# Fitting an antibody to a charged patch on an aldolase

This site on 4-hydroxy-4-methyl-2-oxoglutarate aldolase poses a mixed chemical problem. Arginines and lysines share the surface with a glutamate, aromatic rings and exposed loop backbone. A binder has to cover the greasy parts while compensating polar groups for the water it displaces.

Target sequence: MAISTADLYDENRDVQVAEPVLKHFGRKTAFGGEVATVHLYEDNVLMRDKLATSGNGRVLVVDGGGSTWCALLGDRMAQRAIDHGWSGVIINGCVRDSKELAKLDVGVMALATSPRKSRKNGVGAVDVPVTMAGCLIEPGDFLYADEDGIIVSDHDLLS

Starting antibody Fv: VH: EVQLQQSGPELVKPGASVKVSCKASGYTFEKYVMYWVKQSHGKSLEWIGYIFALFDQTSYNQKFKGKATLTVDKSSSTAFMHLNSLTSEDSAVYYCAREDPDYNYAIAYWGQGTSVTVSS VL: DIVLTQSPASLAVSLGQRATISCKASQSVEIWDDEYLNWYQQKPGQPPKLLIYAASNLASAIPARFSGSGSGTDFTLNIHPVQEEDAATYYCQQNYDGKYTFGGGTKLEIK

Predicted starting complex, target first:
């Protein structure tokens, strides 16, 4: 059964609904799971390291501060997410390698694209509350995405 | 026209502290990493640490932990380096420096340097 | 920490000839085909000046007689032809994962 955010909303009217500012870049346009979070700014080290840990079907929410200056994720990073069992990555920021991302069987959502690479200092924080597209998203929340958008819940809507 | 203007030379006694300032202009101060670098006379450059003002987050070279403290004042676009418990080994020129994303985040902008001389 | 070892510590080169400076890293400074190694020139009383970034790319306004090469752990700066204004100390520096280190420097003199 594919995820339907509209059906989940109809059955769970108290969920948060993200503002429609994020676009799909990965081949998988319906995905979801428990949320892990990273807060960073133009620096992809913390998300790179987090995606190298076991995903267990989780979605990584990356709050990049809305910066469109550089890409935080490309095709090699998305492949890392697949290799470690992540359901998807949602980025308040930009991606690159969009043609290659579209071929990968993983959820990837972001604001836009940029060819510019990010800083590599490791600035930011892991496993903290983040704000993205009008939603307050905490580690351990649940997120569901499809072609109609993103919803966020404090509990599993599919169990 | 990125500019980094450092405070003037310091002549201090052993055991004292000093605070070096770096006033930044020509860019959005809090959105770039500010580096601090030490150069002892006739020797190489040593990275001390950096501060990222947007997150008020620091990282230090282990050699300088406990010796240097990096802070910022966002309202004046000024970075500060505090050196404590000064010895003759702390006599050096100290630079603030900023990365450039167009050069793969290599350091491309340097302050003029601040000479710190610790004399007994 | 990544140790950068430069050689030679000093060299004297005749005007118009080639200067070659080596930088060896104690571990790879490569992430997915990108090299996180930079070269700086420093003249007395001045801050360092960026020459080469990402192993081989010239910074803005740097003359083409400067070139960089290498990958992984072994890197080279070449100056050809050497001119009088190239008398300076040269440093390699790595910006791999935010823990920056510098080589010990190479002093270039013109014979």
């Amino acid at each position: 059964m594919a995820i339907s955010t509209a059906d989940l909303y109809d059955e769970n009217r108290d969920v948060q609904v993200a503002e429609p500012v994020l676009k799909h870049f990965g081949r998988k346009t319906a995905f979801g799971g428990e949320v892990a979070t990273v807060h960073l700014y133009e620096d992809n080290v913390l998300m790179r390291d987090k995606l190298a840990t076991s995903g267990n079907g989780r979605v990584l929410v990356v709050d990049g501060g809305g910066s469109t200056w550089c890409a935080l994720l490309g095709d090699r990073m998305a492949q890392r997410a697949i290799d470690h069992g992540w359901s998807g990555v949602i980025i308040n920021g930009c991606v690159r390698d969009s043609k290659e991302l579209a071929k990968l069987d993983v959820g990837v959502m972001a604001l836009a694209t940029s060819p510019r690479k990010s800083r590599k200092n490791g600035v930011g924080a892991v496993d903290v509350p983040v704000t993205m597209a009008g939603c307050l998203i905490e580690p351990g929340d649940f997120l569901y995405a499809d072609e109609d958008g993103i919803i966020v819940s404090d509990h599993d809507l599919l169990s | 026209e990125v500019q980094l203007q450092q405070s003037g030379p310091e002549l201090v006694k052993p055991g004292a502290s000093v605070k070096v300032s770096c006033k930044a202009s020509g860019y959005t101060f809090e959105k770039y990493v500010m580096y601090w670098v030490k150069q002892s006379h006739g020797k190489s450059l040593e990275w001390i640490g950096y501060i990222f003002a947007l997150f008020d987050q620091t990282s230090y070279n282990q050699k300088f932990k406990g010796k240097a403290t990096l802070t910022v004042d966002k309202s004046s676009s000024t970075a500060f380096m505090h050196l404590n418990s000064l010895t003759s080994e702390d006599s050096a020129v100290y630079y603030c420096a900023r990365e450039d994303p167009d050069y793969n985040y290599a350091i491309a902008y340097w302050g003029q340097g601040t000479s710190v001389t610790v004399s007994s | 920490d990544i140790v950068l070892t430069q050689s030679p510590a000093s060299l004297a080169v005749s005007l118009g000839q080639r200067a070659t400076i080596s930088c060896k890293a104690s571990q790879s400074v490569e992430i997915w085909d990108d090299e996180y190694l930079n070269w700086y020139q420093q003249k007395p009383g001045q801050p360092p000046k960026l020459l080469i970034y990402a192993a081989s790319n010239l910074a803005s306004a740097i003359p083409a007689r400067f070139s960089g090469s290498g990958s992984g752990t072994d890197f080279t700066l070449n100056i050809h032809p050497v001119q009088e204004e190239d008398a300076a100390t040269y440093y390699c520096q790595q910006n791999y994962d935010g823990k920056y280190t510098f080589g010990g420097g190479t002093k270039l003199e013109i014979k």

Numbering runs sequentially along each chain, without an antibody numbering scheme. All structures and outcomes here come from computation, and none from experiment. Each mutant is built on the running best and compared with it.

## Heavy-chain Y50F

Heavy-chain Tyr50 rests against target Asn121 and Val123 and hydrogen-bonds to the Asn121 backbone. How does Y50F affect the thermodynamic favourability of binding?

Prediction: It goes up.

Phe50 loses the hydrogen bond but keeps the packing, and light-chain Asp97 gains a salt bridge to target Arg48. The hydroxyl may cost more to accommodate than its bond repays. Y50F is carried forward.

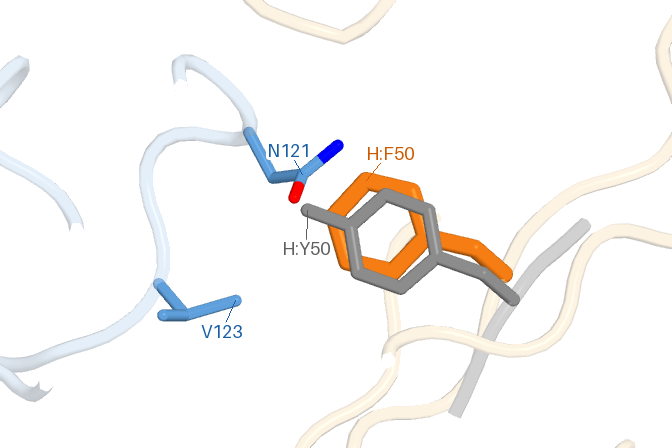
Heavy-chain Y50F, with the old side chain gray, the new one orange, and target Asn121 and Val123 blue. In every panel, a dashed line is a polar contact in that particular model; the text counts only contacts that most of the models share.

## Heavy-chain K31L and V33I

Heavy-chain Lys31 touches and hydrogen-bonds to target Tyr41, while its backbone bonds to target Arg119. Heavy-chain Val33 contacts target Asn121. With K31L and V33I, is binding tightened or loosened?

Prediction: Tightened, by the look of it.

Leu31 still lies against Tyr41, and Ile33 reaches both Arg119 and Asn121. Better nonpolar coverage is a plausible cause, though neither mutation can be credited alone. Both join the running best.

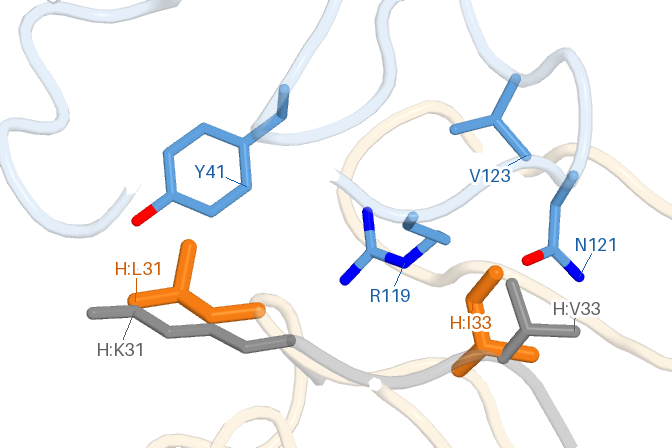
Heavy-chain K31L and V33I with target Tyr41, Arg119, Asn121 and Val123.

## Heavy-chain Y105H

Heavy-chain Tyr105 lies along target Ser118 and Arg119 and hydrogen-bonds to target Glu42. Does Y105H enhance binding?

Prediction: No, it greatly reduces binding.

His105 keeps the packing and bonds to the Arg119 backbone, but loses Glu42. Its smaller, more polar ring probably fills this space poorly. Tyrosine stays.

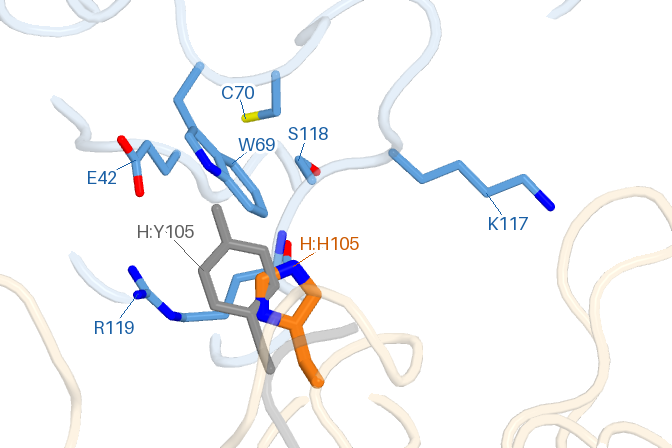
Heavy-chain Y105H with target Glu42, Ser118 and Arg119.

## Heavy-chain Y35H

Heavy-chain Tyr35 hydrogen-bonds to target Asn121. Is Y35H enhancing, neutral or detrimental for affinity?

Prediction: Neutral.

His35 makes no lasting contact with the target, which suggests that the original bond adds little. The running best keeps Tyr35.

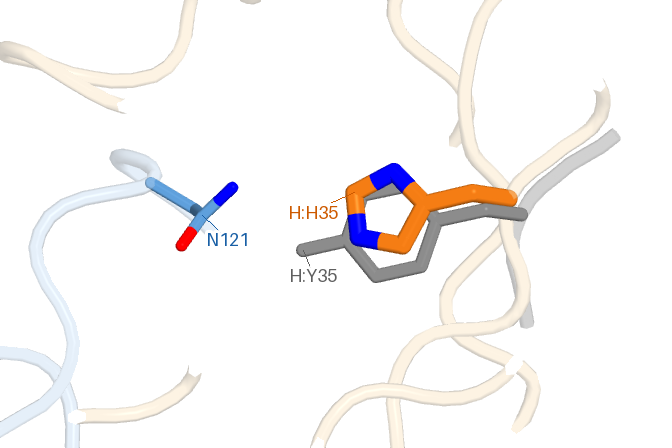
Heavy-chain Y35H with target Asn121.

## Heavy-chain F52D

Heavy-chain Phe52 contacts both Tyr41 and Val123 of the target. After F52D, does the antibody bind more or less avidly?

Prediction: Far less avidly, it seems.

Asp52 retains Val123 but loses Tyr41. A short, charged side chain is probably a poor partner for these largely nonpolar neighbours. The mutation is dropped.

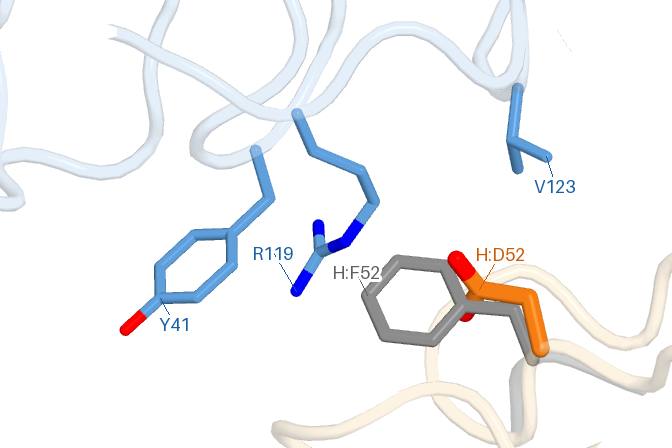
Heavy-chain F52D with target Tyr41, Arg119 and Val123.

## Heavy-chain E99D and light-chain G98L

Heavy-chain Glu99 forms a salt bridge with target Arg119, while light-chain Gly98 grazes target Lys120 and Asn121. What do E99D and G98L do to the favourability of binding?

Prediction: It goes down sharply.

Asp99 keeps the salt bridge and Leu98 settles against Asn121, so their contacts do not explain the drop. A shorter acid could strain the pairing, or the loop could need glycine's flexibility. Neither mutation is kept.

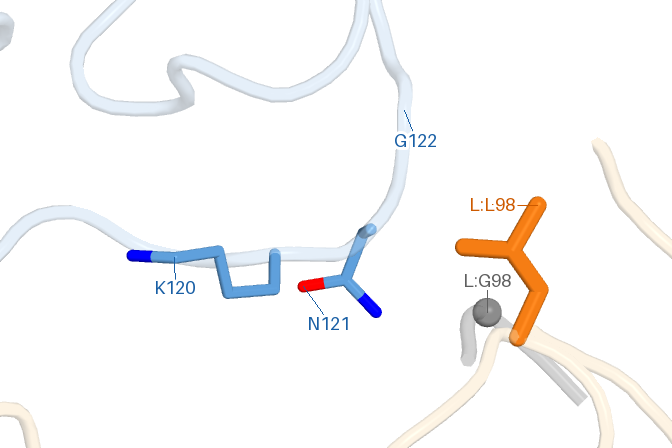
Light-chain G98L with target Lys120, Asn121 and Gly122.

## Heavy-chain F55Y and light-chain D33E

Heavy-chain Phe55 nestles among target His39, Leu40, Tyr41, Val123 and Gly124. Light-chain Asp33 pairs with target Arg76. Do F55Y and D33E tighten or loosen binding?

Prediction: They appear to loosen it.

Tyr55 adds hydrogen bonds to His39 and the Leu40 backbone but loses Val123, while Glu33 preserves the salt bridge. Burying a hydroxyl or immobilizing a longer acid might be costly, but this mutant cannot separate the two. Both are discarded.

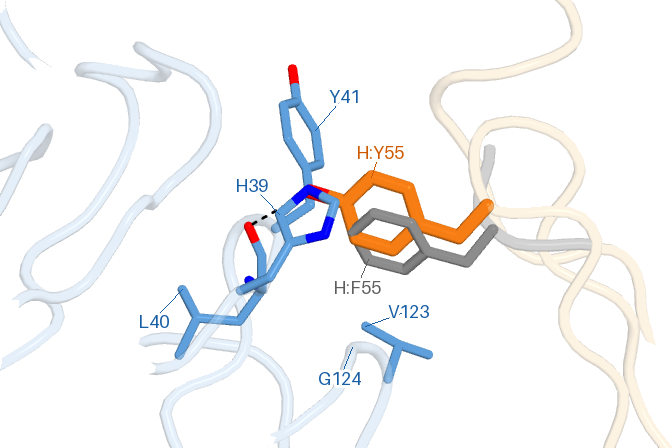
Heavy-chain F55Y with target His39, Leu40, Tyr41, Val123 and Gly124.

## Heavy-chain F52I

Heavy-chain Phe52 still spans target Tyr41 and Val123. Does the F52I mutant enhance binding?

Prediction: No, binding falls steeply.

Ile52 touches only Val123, and heavy-chain Leu31 also loses Tyr41. Taken with F52D, this suggests that hydrophobicity alone is insufficient and that the ring's reach and flat shape matter. Phenylalanine stays.

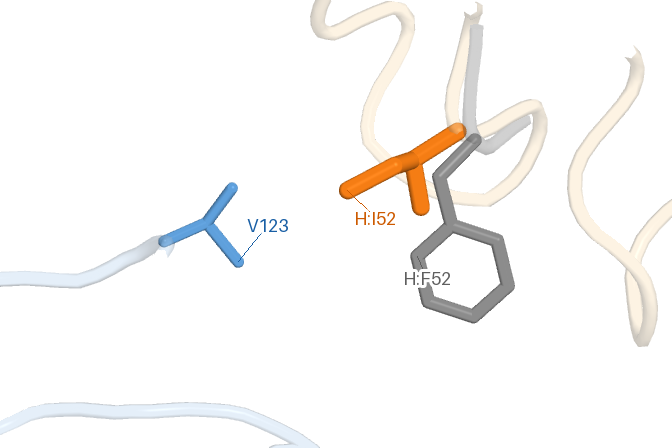
Heavy-chain F52I with target Val123, the old binder overlaid on the new pose.

## Heavy-chain P101R

Heavy-chain Pro101 sits against target Trp69. Does P101R count as enhancing, neutral or detrimental for affinity?

Prediction: Enhancing.

Arg101 keeps the Trp69 contact and adds a salt bridge to target Glu42. Its long side chain likely supplies both a packing surface and a well-placed positive charge. P101R enters the running best.

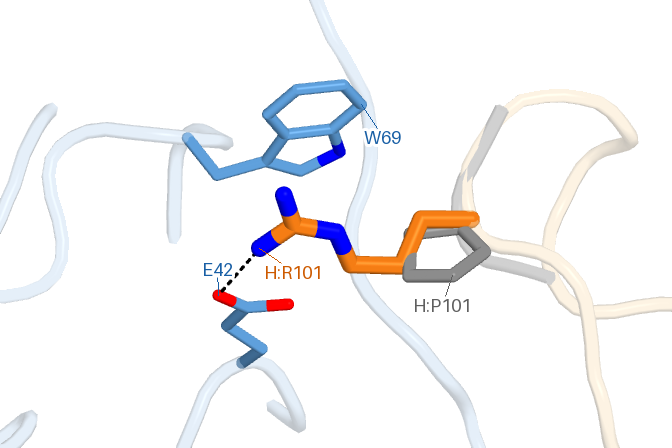
Heavy-chain P101R with target Glu42 and Trp69.

## Heavy-chain F50N and light-chain W32L

Heavy-chain Phe50 touches target Asn121 and Val123, and light-chain Trp32 covers target Arg48, Arg76 and Met77. After F50N and W32L, is binding more or less avid?

Prediction: Apparently neither; it looks unchanged.

Asn50 only brushes Asn121. Leu32 retains Arg76, and its backbone hydrogen-bonds to target Lys117. New contacts, such as heavy-chain Ile33 against target Val123, may offset the lost packing. The running best stands.

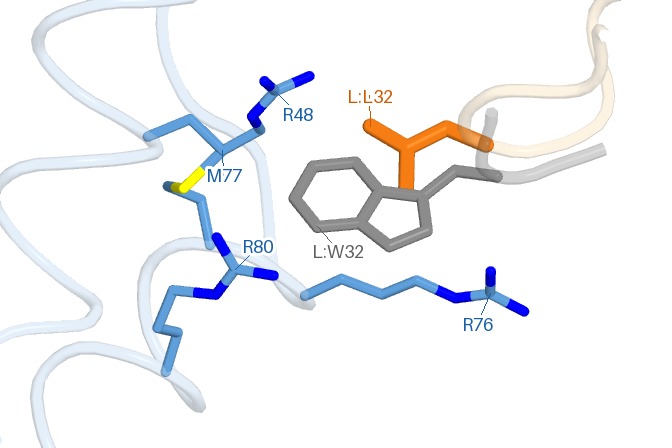
Light-chain W32L with target Arg48, Arg76, Met77 and Arg80.

## Light-chain W32D

Light-chain Trp32 again starts against target Arg48, Arg76 and Met77. How does W32D alone affect the favourability of binding?

Prediction: It is essentially unaffected.

Asp32 gives up that packing, but its backbone bonds to target Lys117, and light-chain Ile31 meets target Lys120. Either the large ring contributes little or these contacts compensate. The mutation is not adopted.

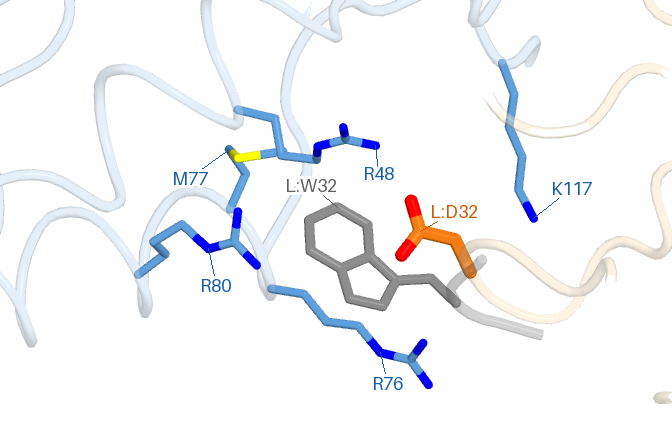
Light-chain W32D with target Arg48, Arg76, Met77 and Lys117.

## Heavy-chain E99W

Heavy-chain Glu99 pairs its negative charge with target Arg119. With E99W, is binding tightened or loosened?

Prediction: Greatly loosened, by the look of it.

The modelled placement is too uncertain to assign contacts. Plausibly, tryptophan both deprives Arg119 of a countercharge and crowds the interface. Glutamate stays.

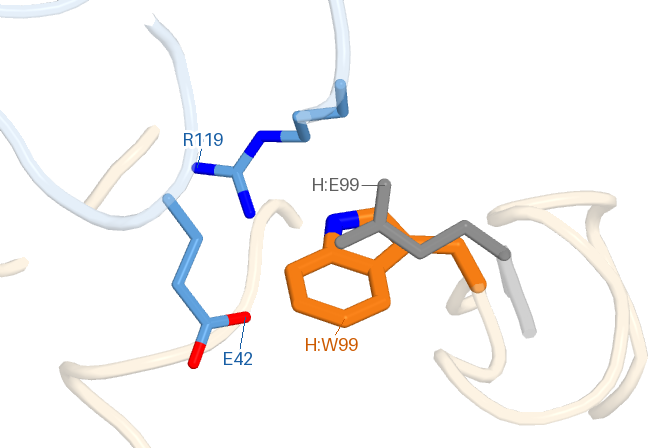
Heavy-chain E99W with target Glu42 and Arg119.

## Heavy-chain Y105W

Heavy-chain Tyr105 bonds to target Glu42 and leans on target Ser118 and Arg119. Does Y105W enhance binding?

Prediction: No, binding is about the same.

Trp105 packs against all three and hydrogen-bonds to the target Lys117 backbone. Given the histidine result, a large aromatic surface seems more important than the particular bond to Glu42. The running best retains tyrosine.

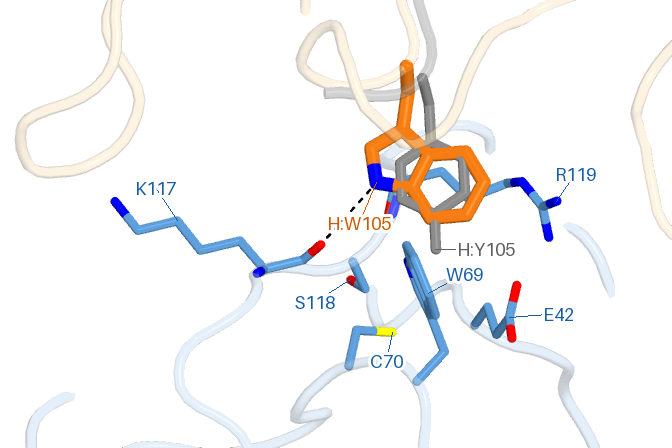
Heavy-chain Y105W with target Glu42, Lys117, Ser118 and Arg119.

## Light-chain Y100L

Light-chain Tyr100 hydrogen-bonds to target Asn121. Is the effect of Y100L on affinity enhancing, neutral or detrimental?

Prediction: Neutral.

Leu100 has no persistent target contact. Like the bond from heavy-chain Tyr35, this link to Asn121 looks individually dispensable. The mutation is left out.

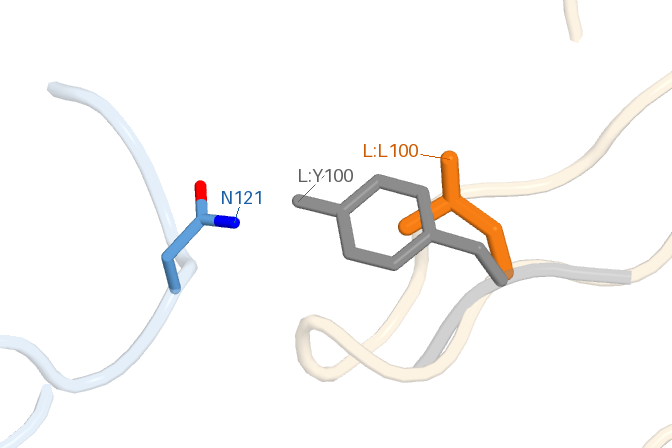
Light-chain Y100L with target Asn121.

## Heavy-chain R101K and light-chain Y100K

Heavy-chain Arg101 engages target Glu42 and Trp69, while light-chain Tyr100 bonds to target Asn121. After R101K and Y100K, does the antibody bind more or less avidly?

Prediction: Seemingly neither.

Lys101 preserves both the salt bridge and the Trp69 contact, while Lys100 only skims Asn121. Either positive side chain may therefore serve at 101, although lysine is not tested alone. Neither mutation is carried forward.

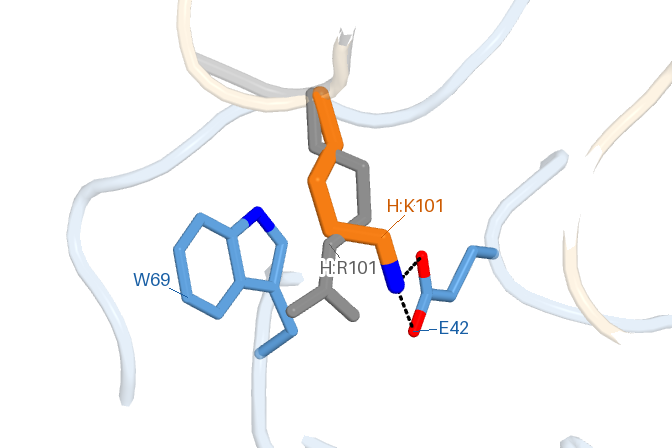
Heavy-chain R101K with target Glu42 and Trp69.

## The design with Y50F, K31L, V33I and P101R

The best design overall carries these four heavy-chain mutations. It is predicted to bind far better than the starting antibody, with a confidently modelled interface.

Final sequence: VH: EVQLQQSGPELVKPGASVKVSCKASGYTFELYIMYWVKQSHGKSLEWIGFIFALFDQTSYNQKFKGKATLTVDKSSSTAFMHLNSLTSEDSAVYYCAREDRDYNYAIAYWGQGTSVTVSS VL: DIVLTQSPASLAVSLGQRATISCKASQSVEIWDDEYLNWYQQKPGQPPKLLIYAASNLASAIPARFSGSGSGTDFTLNIHPVQEEDAATYYCQQNYDGKYTFGGGTKLEIK

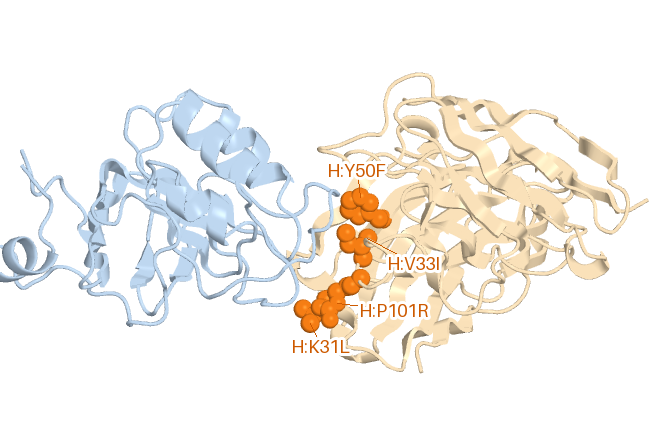
The final complex, with the target pale blue, the binder pale orange and the mutated side chains as orange spheres.

## What this target wants

The predictions favor a heavy chain that combines nonpolar packing with matched charges. Phe52 and Phe55 cover target Tyr41 and Val123, supported by Leu31, Ile33 and Phe50. A large aromatic at 105, tyrosine or tryptophan, lies along target Ser118 and Arg119. Glutamate at 99 pairs with target Arg119, and a long positive side chain at 101 reaches target Glu42 while touching Trp69.

Light-chain aspartates 33, 34 and 97 meet target Arg76, Lys117 and Arg48 in the model, though their individual worth is untested. Light-chain positions 32 and 100 and heavy-chain position 35 appear tolerant of change.

The predictions argue against removing the ring at heavy-chain 52, shrinking 105 to histidine, or putting tryptophan at 99. They also disfavor heavy-chain E99D with light-chain G98L, and heavy-chain F55Y with light-chain D33E. On this surface, shape and charge pairing look like better guides than extra hydrogen bonds.